# Minibinder variants against Sneathiella TsaE

The target is TsaE from Sneathiella, the type 1 ATPase subunit of the tRNA (adenosine(37)-N6)-threonylcarbamoyltransferase complex.

Target sequence: MTHSLIFDRRVPSLAATAILAGEVADLLRPGDIIALGGTLGAGKTAFARALVRHLAQEEIDVPSPTYNLLLTYDFDDFCLYHYDLYRLETPEEAFELDIDEAFDTGVSLIEWPDRLGKYLPAGHLLIEITSEEGASEEARIIRFYGNASWKQRLTALSGAYDA

Starting binder: IRIFANMPITPTIERQIIDGLDFILGLFPPGSTVTDIEIRLDKEKGTIRLQIIAITRKGLKIRAVILPKAKHN

Co-folded model of the target and the binder:
């Protein structure tokens, strides 16, 4: 695997999650593929909602697209493709969800990325969200996994510059 | 609301359209007038694709894509 841990960040609240999601949103470029991992109910949708709201600059309600499989948002710089692939029956169905266009010119935000099998490109960023034991119900540990290119792009967020 | 379909709208598909409309309309504040909803229903090579497209008051285009299940037997 070309993916390694780049950094992690402990977020104590939904507000802190939203700030981190906004920082990630500001880095996004056409062609970027963000895979969201973590346990069910760990906050993948809350992260995605915060990212979308940051890009939209409005407080729209952003549900997980589980029922719909795909929600797209036509932002000025790129179209964001928010996938929830939990109900995807075969990896090949992704081509009915505009996956070629999403990977080519859009920015993809993918919940349940394992459902893509071989079609998930190796160059994606994995953001893993897990609960923190003994902390508040909103607290999460958010881990970033990617290749050297992603490590370089995320240098400002790694916490090395906060100190 | 504008509907573009290349297949009949069966009761099962109608239910999924209604569910999808409820979902995407939940993105808007209560009492919003939504005049820019477009529904596209396409059947191609045995695969059914339902798209519901809405535009926010600020002009943001949002599209929901559903693959209705054909194998509920």
């Amino acid at each position: 695997m070309t993916h390694s841990l780049i950094f992690d960040r402990r977020v104590p609240s939904l507000a802190a999650t939203a700030i981190l999601a906004g920082e990630v949103a500001d880095l996004l470029r056409p062609g970027d593929i963000i895979a969201l991992g973590g346990t069910l109910g760990a906050g993948k949708t809350a992260f995605a909602r915060a990212l979308v709201r940051h890009l939209a600059q409005e407080e729209i309600d952003v549900p997980s697209p589980t029922y719909n499989l795909l929600l797209t948002y036509d932002f000025d710089d790129f179209c964001l493709y928010h996938y929830d692939l939990y109900r995807l029956e075969t990896p090949e169905e992704a081509f009915e969800l505009d996956i070629d266009e999403a990977f080519d010119t859009g920015v993809s935000l993918i919940e349940w990325p394992d459902r893509l099998g071989k079609y998930l490109p190796a160059g994606h960023l994995l953001i893993e969200i897990t609960s923190e034991e003994g902390a508040s119900e909103e607290a999460r540990i958010i881990r970033f996994y990617g290749n050297a290119s992603w490590k370089q792009r995320l240098t400002a967020l790694s916490g090395a510059y906060d100190a | 609301i504008r509907i573009f379909a290349n297949m009949p709208i069966t009761p099962t598909i109608e239910r999924q359209i209604i569910d999808g409309l409820d979902f995407i309309l939940g993105l808007f504040p209560p009492g919003s007038t939504v005049t820019d909803i477009e529904i596209r229903l396409d059947k191609e090579k045995g695969t059914i694709r339902l798209q519901i497209i809405a535009i926010t008051r600020k002009g943001l285009k949002i599209r929901a894509v559903i693959l209705p299940k054909a194998k509920h037997n």

Every structure and outcome described here is a computational prediction, not a measurement.

## 1. Positions 23, 62 and 65

The starting binder, the first template, takes three substitutions: phenylalanine 23 to glutamate, isoleucine 62 to leucine and valine 65 to threonine. Helical Phe23 rests on target Pro63, Asn68 and Leu71. In strand 4, Ile62 touches target Tyr73, while Val65 pairs its backbone with target Leu70 and packs against Leu70 and Leu97.

The variant ranks worse. Leu62 and Thr65 keep the old contacts, but Glu23 trades hydrophobic packing for hydrogen bonds to target Tyr67 and Asn68. Losing the ring may contribute, though no substitution is isolated.

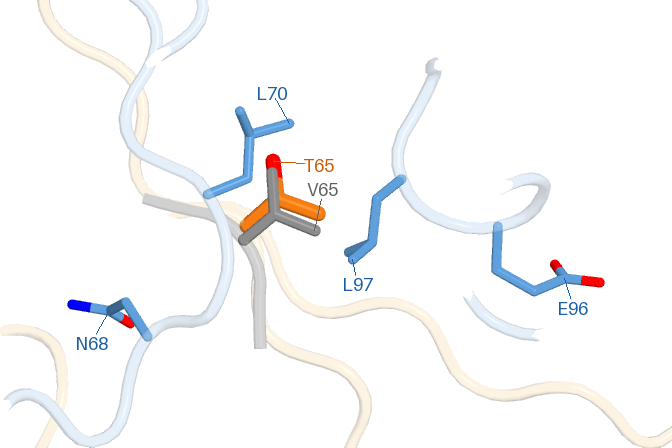
Binder valine 65 to threonine near target Leu70 and Leu97, with the old side chain gray, the new one orange and target residues blue. Throughout, dashed lines are the polar contacts of just the one model drawn; the text follows the consensus of the predictions, so the two can differ.

## 2. Positions 19, 27 and 65

Aspartate 19 to isoleucine and leucine 27 to methionine accompany valine 65 to threonine. Asp19 touches target Tyr67, Leu27 target Pro63, and Val65 the two target leucines.

The ranking is essentially unchanged, so the template stays. Ile19 has no lasting contact, Met27 extends to target Asp61, Leu71 and Tyr73, and Thr65 keeps its packing. Gains and losses may cancel, but threonine, shaped like valine, seems tolerable.

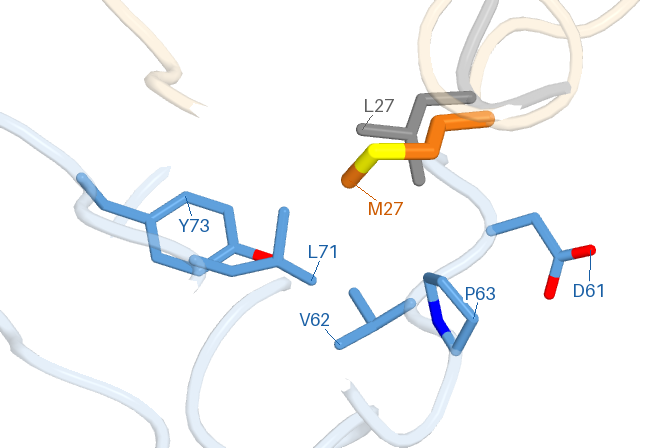
Binder leucine 27 to methionine beside target Asp61, Pro63, Leu71 and Tyr73.

## 3. Positions 58, 60 and 67

This variant combines lysine 58 to tryptophan, leucine 60 to phenylalanine and leucine 67 to glutamine. Lys58 lies against target Glu58, Leu60 against target Phe75, and Leu67 among target Leu69, Glu93, Glu96 and Leu97.

Together they are predicted to weaken binding greatly. Phe60 gains neighbors, but Trp58 finds no stable partner and Gln67 retains only a hydrogen bond to target Glu96. Lost nonpolar packing at 67 is one plausible cause.

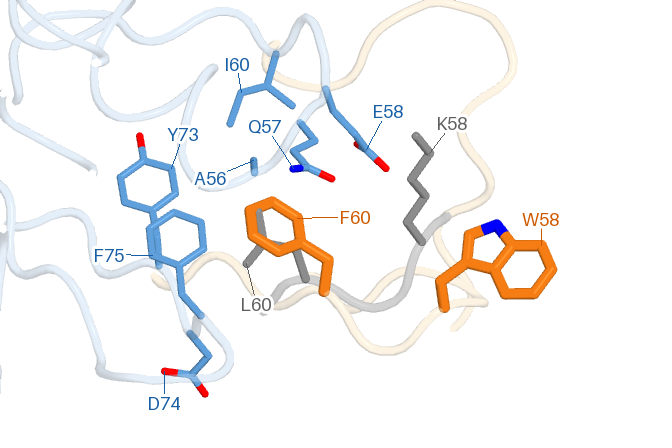
Binder leucine 60 to phenylalanine and lysine 58 to tryptophan near target Glu58, Ile60, Tyr73 and Phe75.

## 4. Position 56

The sole substitution is threonine 56 to serine, in strand 3, where Thr56 only grazes target Glu58.

It ranks higher and becomes the template. Ser56 holds no steady contact; elsewhere, binder Lys61 gains a salt bridge to target Asp74 and binder Leu60 leaves target Phe75. These shifts do not clearly explain the gain.

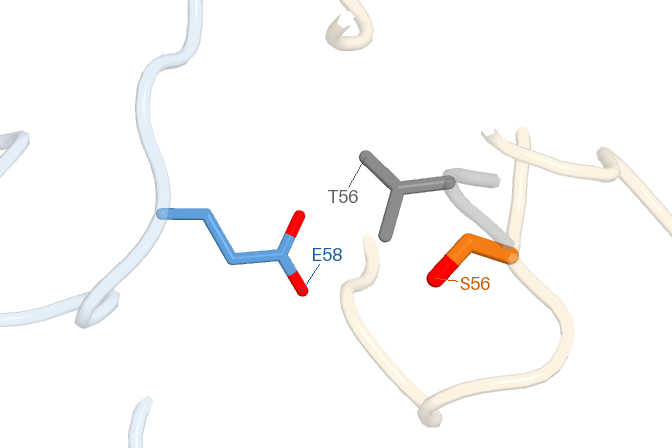
Binder threonine 56 to serine beside target Glu58.

## 5. Positions 60, 62 and 67

The substitutions are leucine 60 to valine, isoleucine 62 to leucine and leucine 67 to glutamate. The original side chains touch target Ile60, Tyr73, and the Glu96 and Leu97 pair, respectively.

This variant ranks far lower, and its placement is too uncertain to assign contacts. Glu67 would bring negative charge beside target Glu96, a possible but unisolated cause.

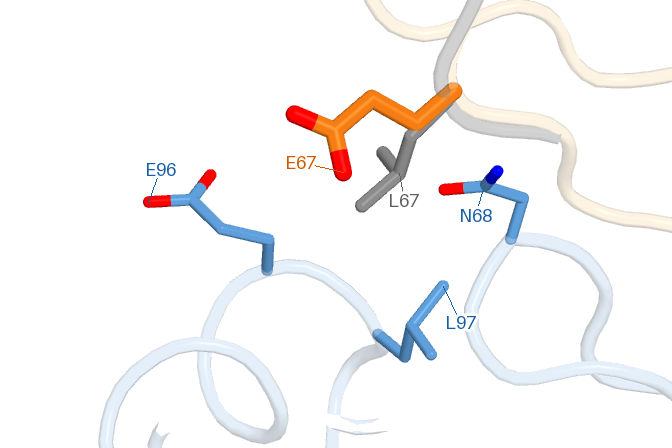
Binder leucine 67 to glutamate near target Glu96 and Leu97, with the variant laid onto the template's pose.

## 6. Position 65

Valine 65 to glutamate alters the strand residue that covers target Leu70 and Leu97.

The substitution is predicted to destabilize the complex severely. Backbone pairing survives, but Glu65 loses target Leu97 and approaches target Asp98. Charge repulsion and a carboxylate on a hydrophobic patch probably both count against it.

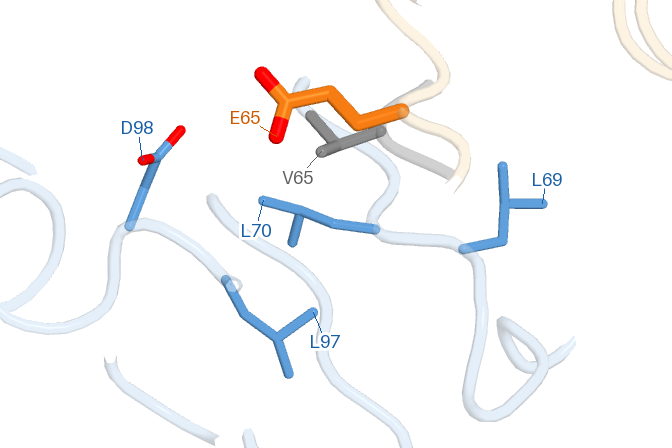
Binder valine 65 to glutamate among target Leu70, Leu97 and Asp98.

## 7. Positions 62, 63 and 67

Isoleucine 62 to valine, arginine 63 to alanine and leucine 67 to valine come together. Ile62 touches target Tyr73, and Leu67 target Glu96 and Leu97. Arg63 hydrogen-bonds and packs with target Thr72 and forms a salt bridge with target Asp98.

The result ranks below the template. Both valines keep their partners, but Ala63 retains only backbone pairing, and binder Val65 loses target Leu97. Three shorter side chains may leave the interface underpacked.

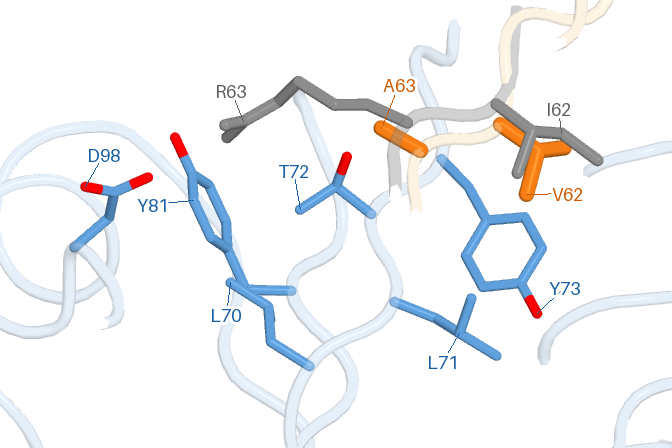
Binder arginine 63 to alanine and isoleucine 62 to valine near target Thr72, Tyr73 and Asp98.

## 8. Positions 27, 62 and 63

Here the substitutions are leucine 27 to histidine, isoleucine 62 to arginine and arginine 63 to leucine. Leu27 contacts target Asp61, Pro63 and Leu71; Ile62 faces target Tyr73; Arg63 engages target Thr72 and Asp98.

Binding is predicted to weaken sharply, and the binder moves. His27 keeps only target Pro63, Arg62 takes over target Thr72 and Asp98, and Leu63 turns to target Leu69 and Leu71. Swapping nonpolar and charged positions apparently puts the strand out of register.

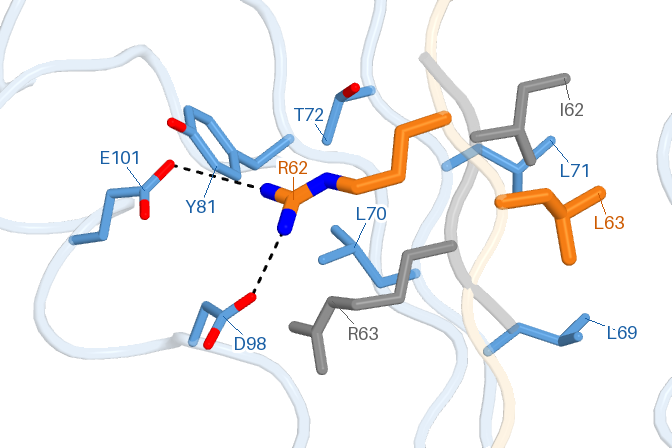
Binder isoleucine 62 to arginine and arginine 63 to leucine near target Leu71, Thr72 and Asp98, with the old binder laid onto the new pose.

## 9. Positions 22, 33 and 44

Aspartate 22 to arginine, threonine 33 to isoleucine and glutamate 44 to aspartate fall in the helix, strand 2 and a loop. None of the original residues steadily touches the target.

The set is predicted to stabilize the complex and is carried forward with Ser56. The new residues also lack steady contacts, but binder Lys45 gains a salt bridge to target Glu96, and binder Phe23 moves from target Leu71 to Thr66 and Tyr67. The benefit seems indirect and cannot be assigned to one substitution.

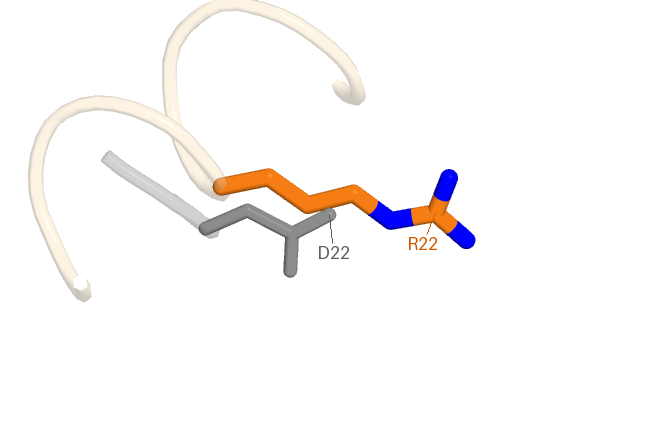
Binder aspartate 22 to arginine, with the old binder laid onto the new pose and no target residue close enough to draw.

## 10. Positions 60, 62 and 66

The template receives leucine 60 to isoleucine, isoleucine 62 to methionine and isoleucine 66 to glycine. Leu60 packs against target Tyr73 and Phe75, Ile62 against target Tyr73, and Ile66 against target Tyr67 and Leu69.

It ranks worse in this form. Met62 holds its contact, Ile60 exchanges target Tyr73 for Ala56, and Gly66 scarcely reaches the target. Glycine removes packing and could loosen the strand, making it a likely contributor.

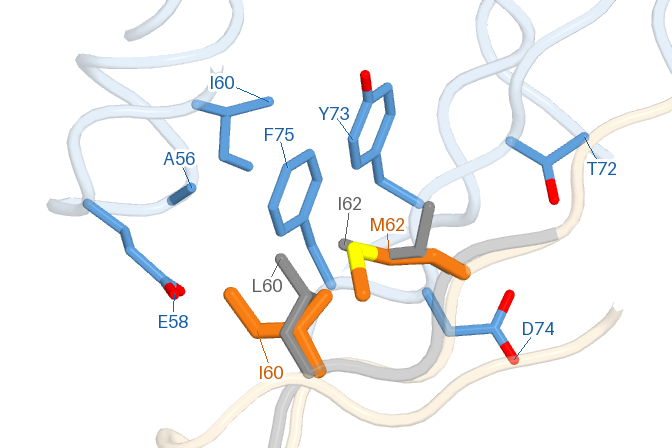
Binder leucine 60 to isoleucine and isoleucine 62 to methionine near target Ala56, Tyr73 and Phe75.

## 11. Positions 20, 58 and 65

Glycine 20 to glutamine joins lysine 58 to threonine and valine 65 to phenylalanine. Gly20 brushes target Tyr67, Lys58 hydrogen-bonds to the target Gln57 backbone and touches Glu58, and Val65 covers target Leu70 and Leu97.

Weaker binding is predicted. Gln20 remains peripheral, Thr58 hydrogen-bonds to target Glu58, and Phe65 keeps both leucines. Binder Leu67 loses target Leu97, so the ring may crowd this patch, although the other substitutions could share the cost.

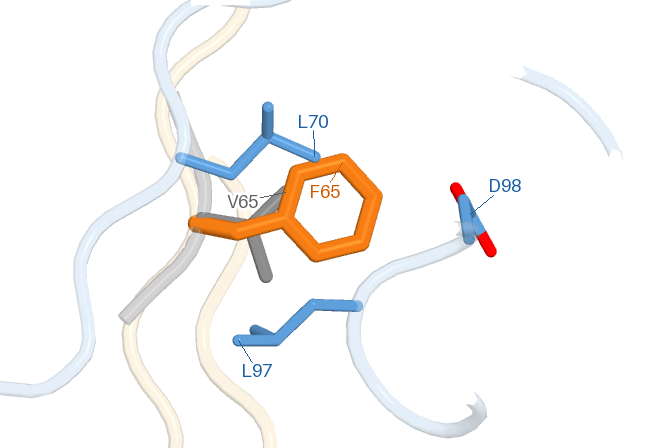
Binder valine 65 to phenylalanine beside target Leu70, Leu97 and Asp98.

## 12. Position 58

Lysine 58 to arginine changes the loop residue that meets target Gln57 and Glu58.

The two designs rank alike, and lysine stays. Arg58 preserves the contacts and adds packing on target Gln57, suggesting that either long, basic side chain serves.

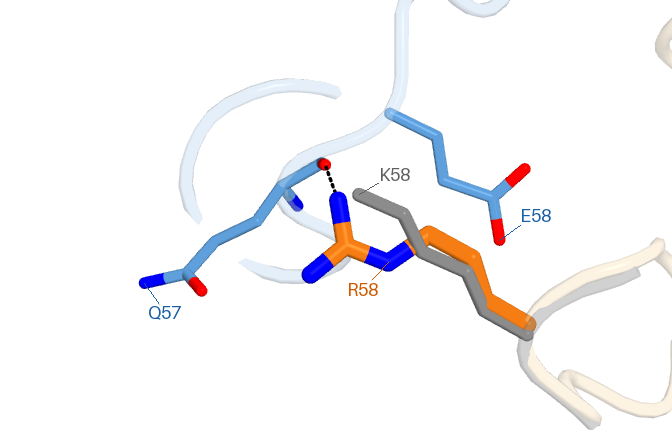
Binder lysine 58 to arginine beside target Gln57 and Glu58.

## 13. Position 63

Arginine 63 to lysine replaces a residue that now pairs and packs with target Thr72 and forms salt bridges to target Asp98 and Glu101.

Predicted binding holds level, and the template is retained. Lys63 keeps target Thr72 and Asp98, so the bridge to Glu101 appears dispensable.

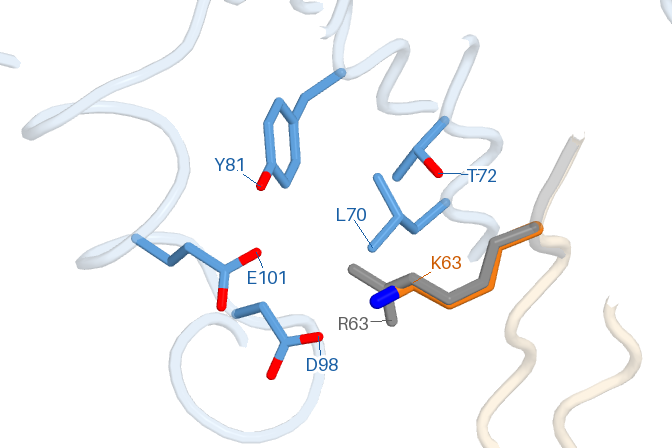
Binder arginine 63 to lysine near target Thr72, Asp98 and Glu101.

## 14. Position 64

Alanine 64 to lysine affects a strand residue in only faint contact with target Leu70 and Leu71.

The variant ranks much lower and adopts a shifted pose. Lys64 assumes Arg63's contacts with target Thr72 and Asp98, while binder Lys45 loses target Glu96. As in variant 8, a misplaced basic residue seems to change the strand register, perhaps because lysine does not fit where alanine sat.

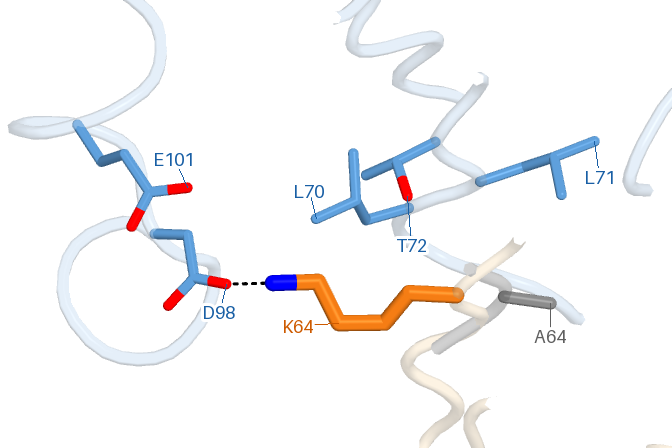
Binder alanine 64 to lysine near target Leu71, Thr72 and Asp98.

## 15. Position 67

Leucine 67 to methionine is made just past strand 4. Leu67 packs on target Glu96 and Leu97, and its backbone bonds to target Asn68.

No appreciable change in rank follows, so leucine remains. Met67 loses the backbone bond but keeps the packing, consistent with a preference for a sizeable nonpolar side chain.

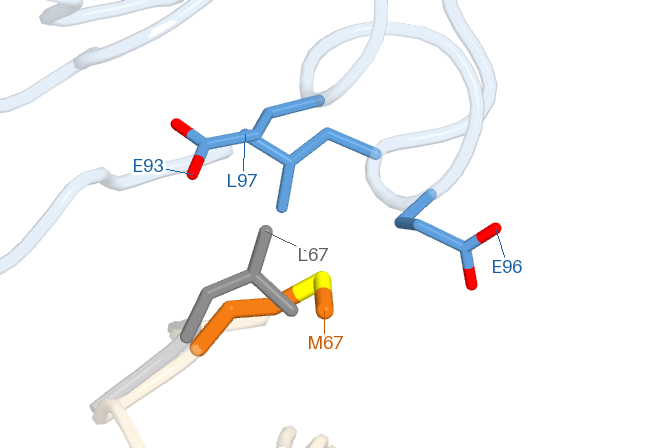
Binder leucine 67 to methionine near target Glu93, Glu96 and Leu97.

## 16. Positions 29, 60 and 61

This variant carries proline 29 to leucine, leucine 60 to methionine and lysine 61 to glutamate. Pro29 skims target Glu58 and Ile60, Leu60 rests on target Tyr73 and Phe75, and Lys61 pairs and packs with target Asp74.

The combination is predicted to destabilize the complex. Leu29 has no persistent contact, and Met60 keeps both aromatic partners. Glu61 retains backbone pairing but sets its charge beside target Asp74, making repulsion a plausible contributor.

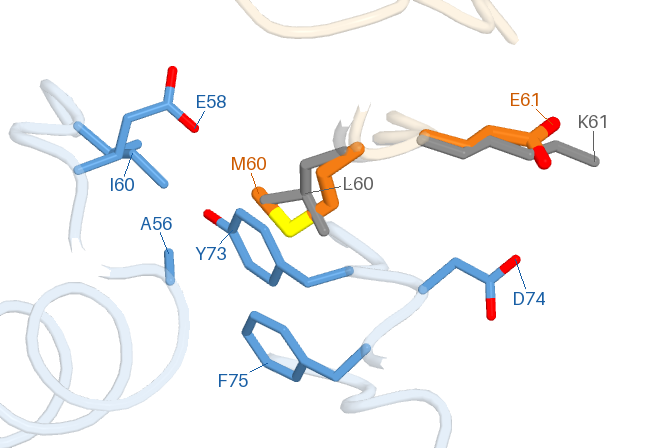
Binder leucine 60 to methionine and lysine 61 to glutamate near target Tyr73, Asp74 and Phe75.

## 17. Position 63

Arginine 63 to glutamine neutralizes the residue engaging target Thr72, Asp98 and Glu101.

It ranks on a par with the template, which stands. Gln63 forms no salt bridge but still pairs and packs with target Thr72. That packing, absent with alanine in variant 7, may matter more than charge.

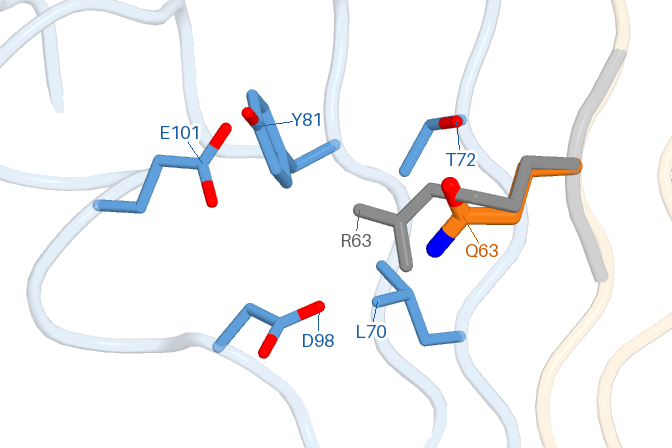
Binder arginine 63 to glutamine near target Thr72, Asp98 and Glu101.

## 18. Position 49

Arginine 49 to lysine lies in strand 3, where Arg49 hydrogen-bonds to the target Glu96 backbone and forms a salt bridge with target Asp98.

The complex is predicted to be about as stable, and arginine is kept. Lys49 preserves only the hydrogen bond; binder Arg63 may be partner enough for target Asp98.

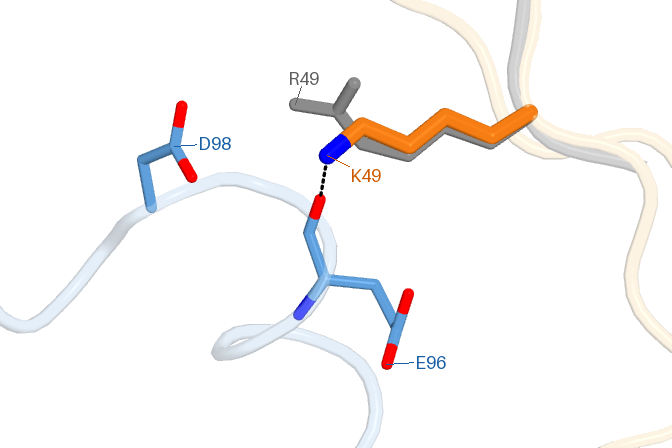
Binder arginine 49 to lysine beside target Glu96 and Asp98.

## 19. Position 69

Lysine 69 to asparagine replaces a loop residue with salt bridges to target Glu89 and Glu93.

The rank hardly moves, leaving the template in place. Asn69 makes no steady contact, but binder Lys71 picks up target Glu89 and may compensate.

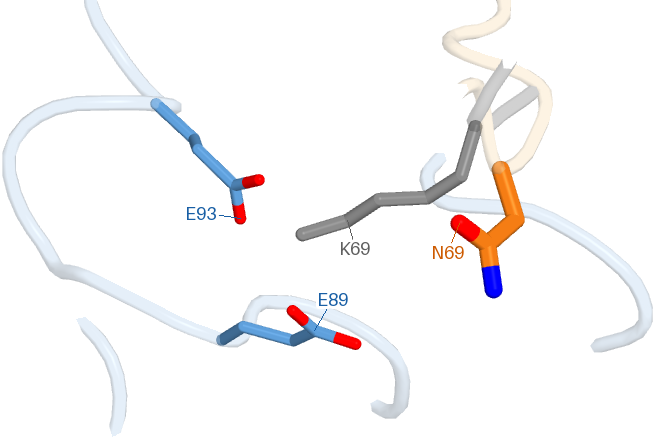
Binder lysine 69 to asparagine near target Glu89 and Glu93.

## The best design and what the predictions favor

Variant 9 is the best design, ranking far above the start with a confidently predicted interface. It carries threonine 56 to serine, aspartate 22 to arginine, threonine 33 to isoleucine and glutamate 44 to aspartate. Of these, only Ser56 contacts the target in the final model, through a hydrogen bond to Glu58.

Final binder: IRIFANMPITPTIERQIIDGLRFILGLFPPGSIVTDIEIRLDKDKGTIRLQIIAISRKGLKIRAVILPKAKHN

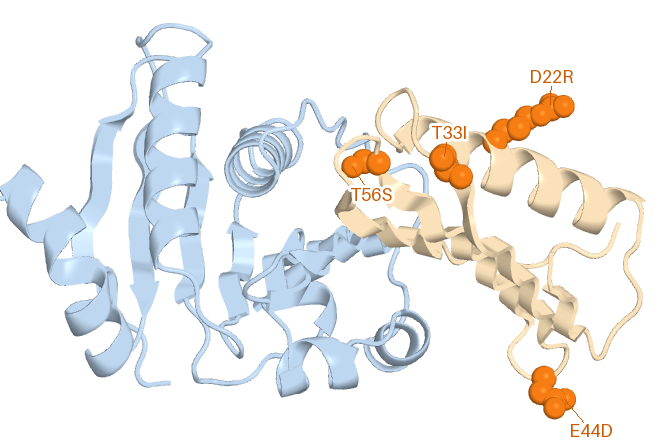
The whole final complex, with the target pale blue, the binder pale orange and side chains that differ from the start as orange spheres.

The predictions favor a binder strand whose residues 61, 63 and 65 pair with the backbones of target Asp74, Thr72 and Leu70. Nonpolar packing surrounds it: binder Leu60 and Ile62 at target Tyr73, Ile66 at target Tyr67 and Leu69, and helical Phe23 and Leu27 at target Tyr67 and Pro63, although these positions are only changed in combination. Binder position 64 favors a small residue, 65 a compact uncharged one, 67 leucine or methionine, and 63 a long side chain that can lie against target Thr72.

Basic binder residues at 45, 49, 58, 61 and 69 complement the acidic target surface, though several salt bridges prove individually expendable. The predictions most clearly disfavor glutamate at binder position 65 and lysine at 64. Combined variants also caution against glutamate at 23, 61 or 67, glutamine at 67, glycine at 66, and moving the strand's arginine from 63 to 62.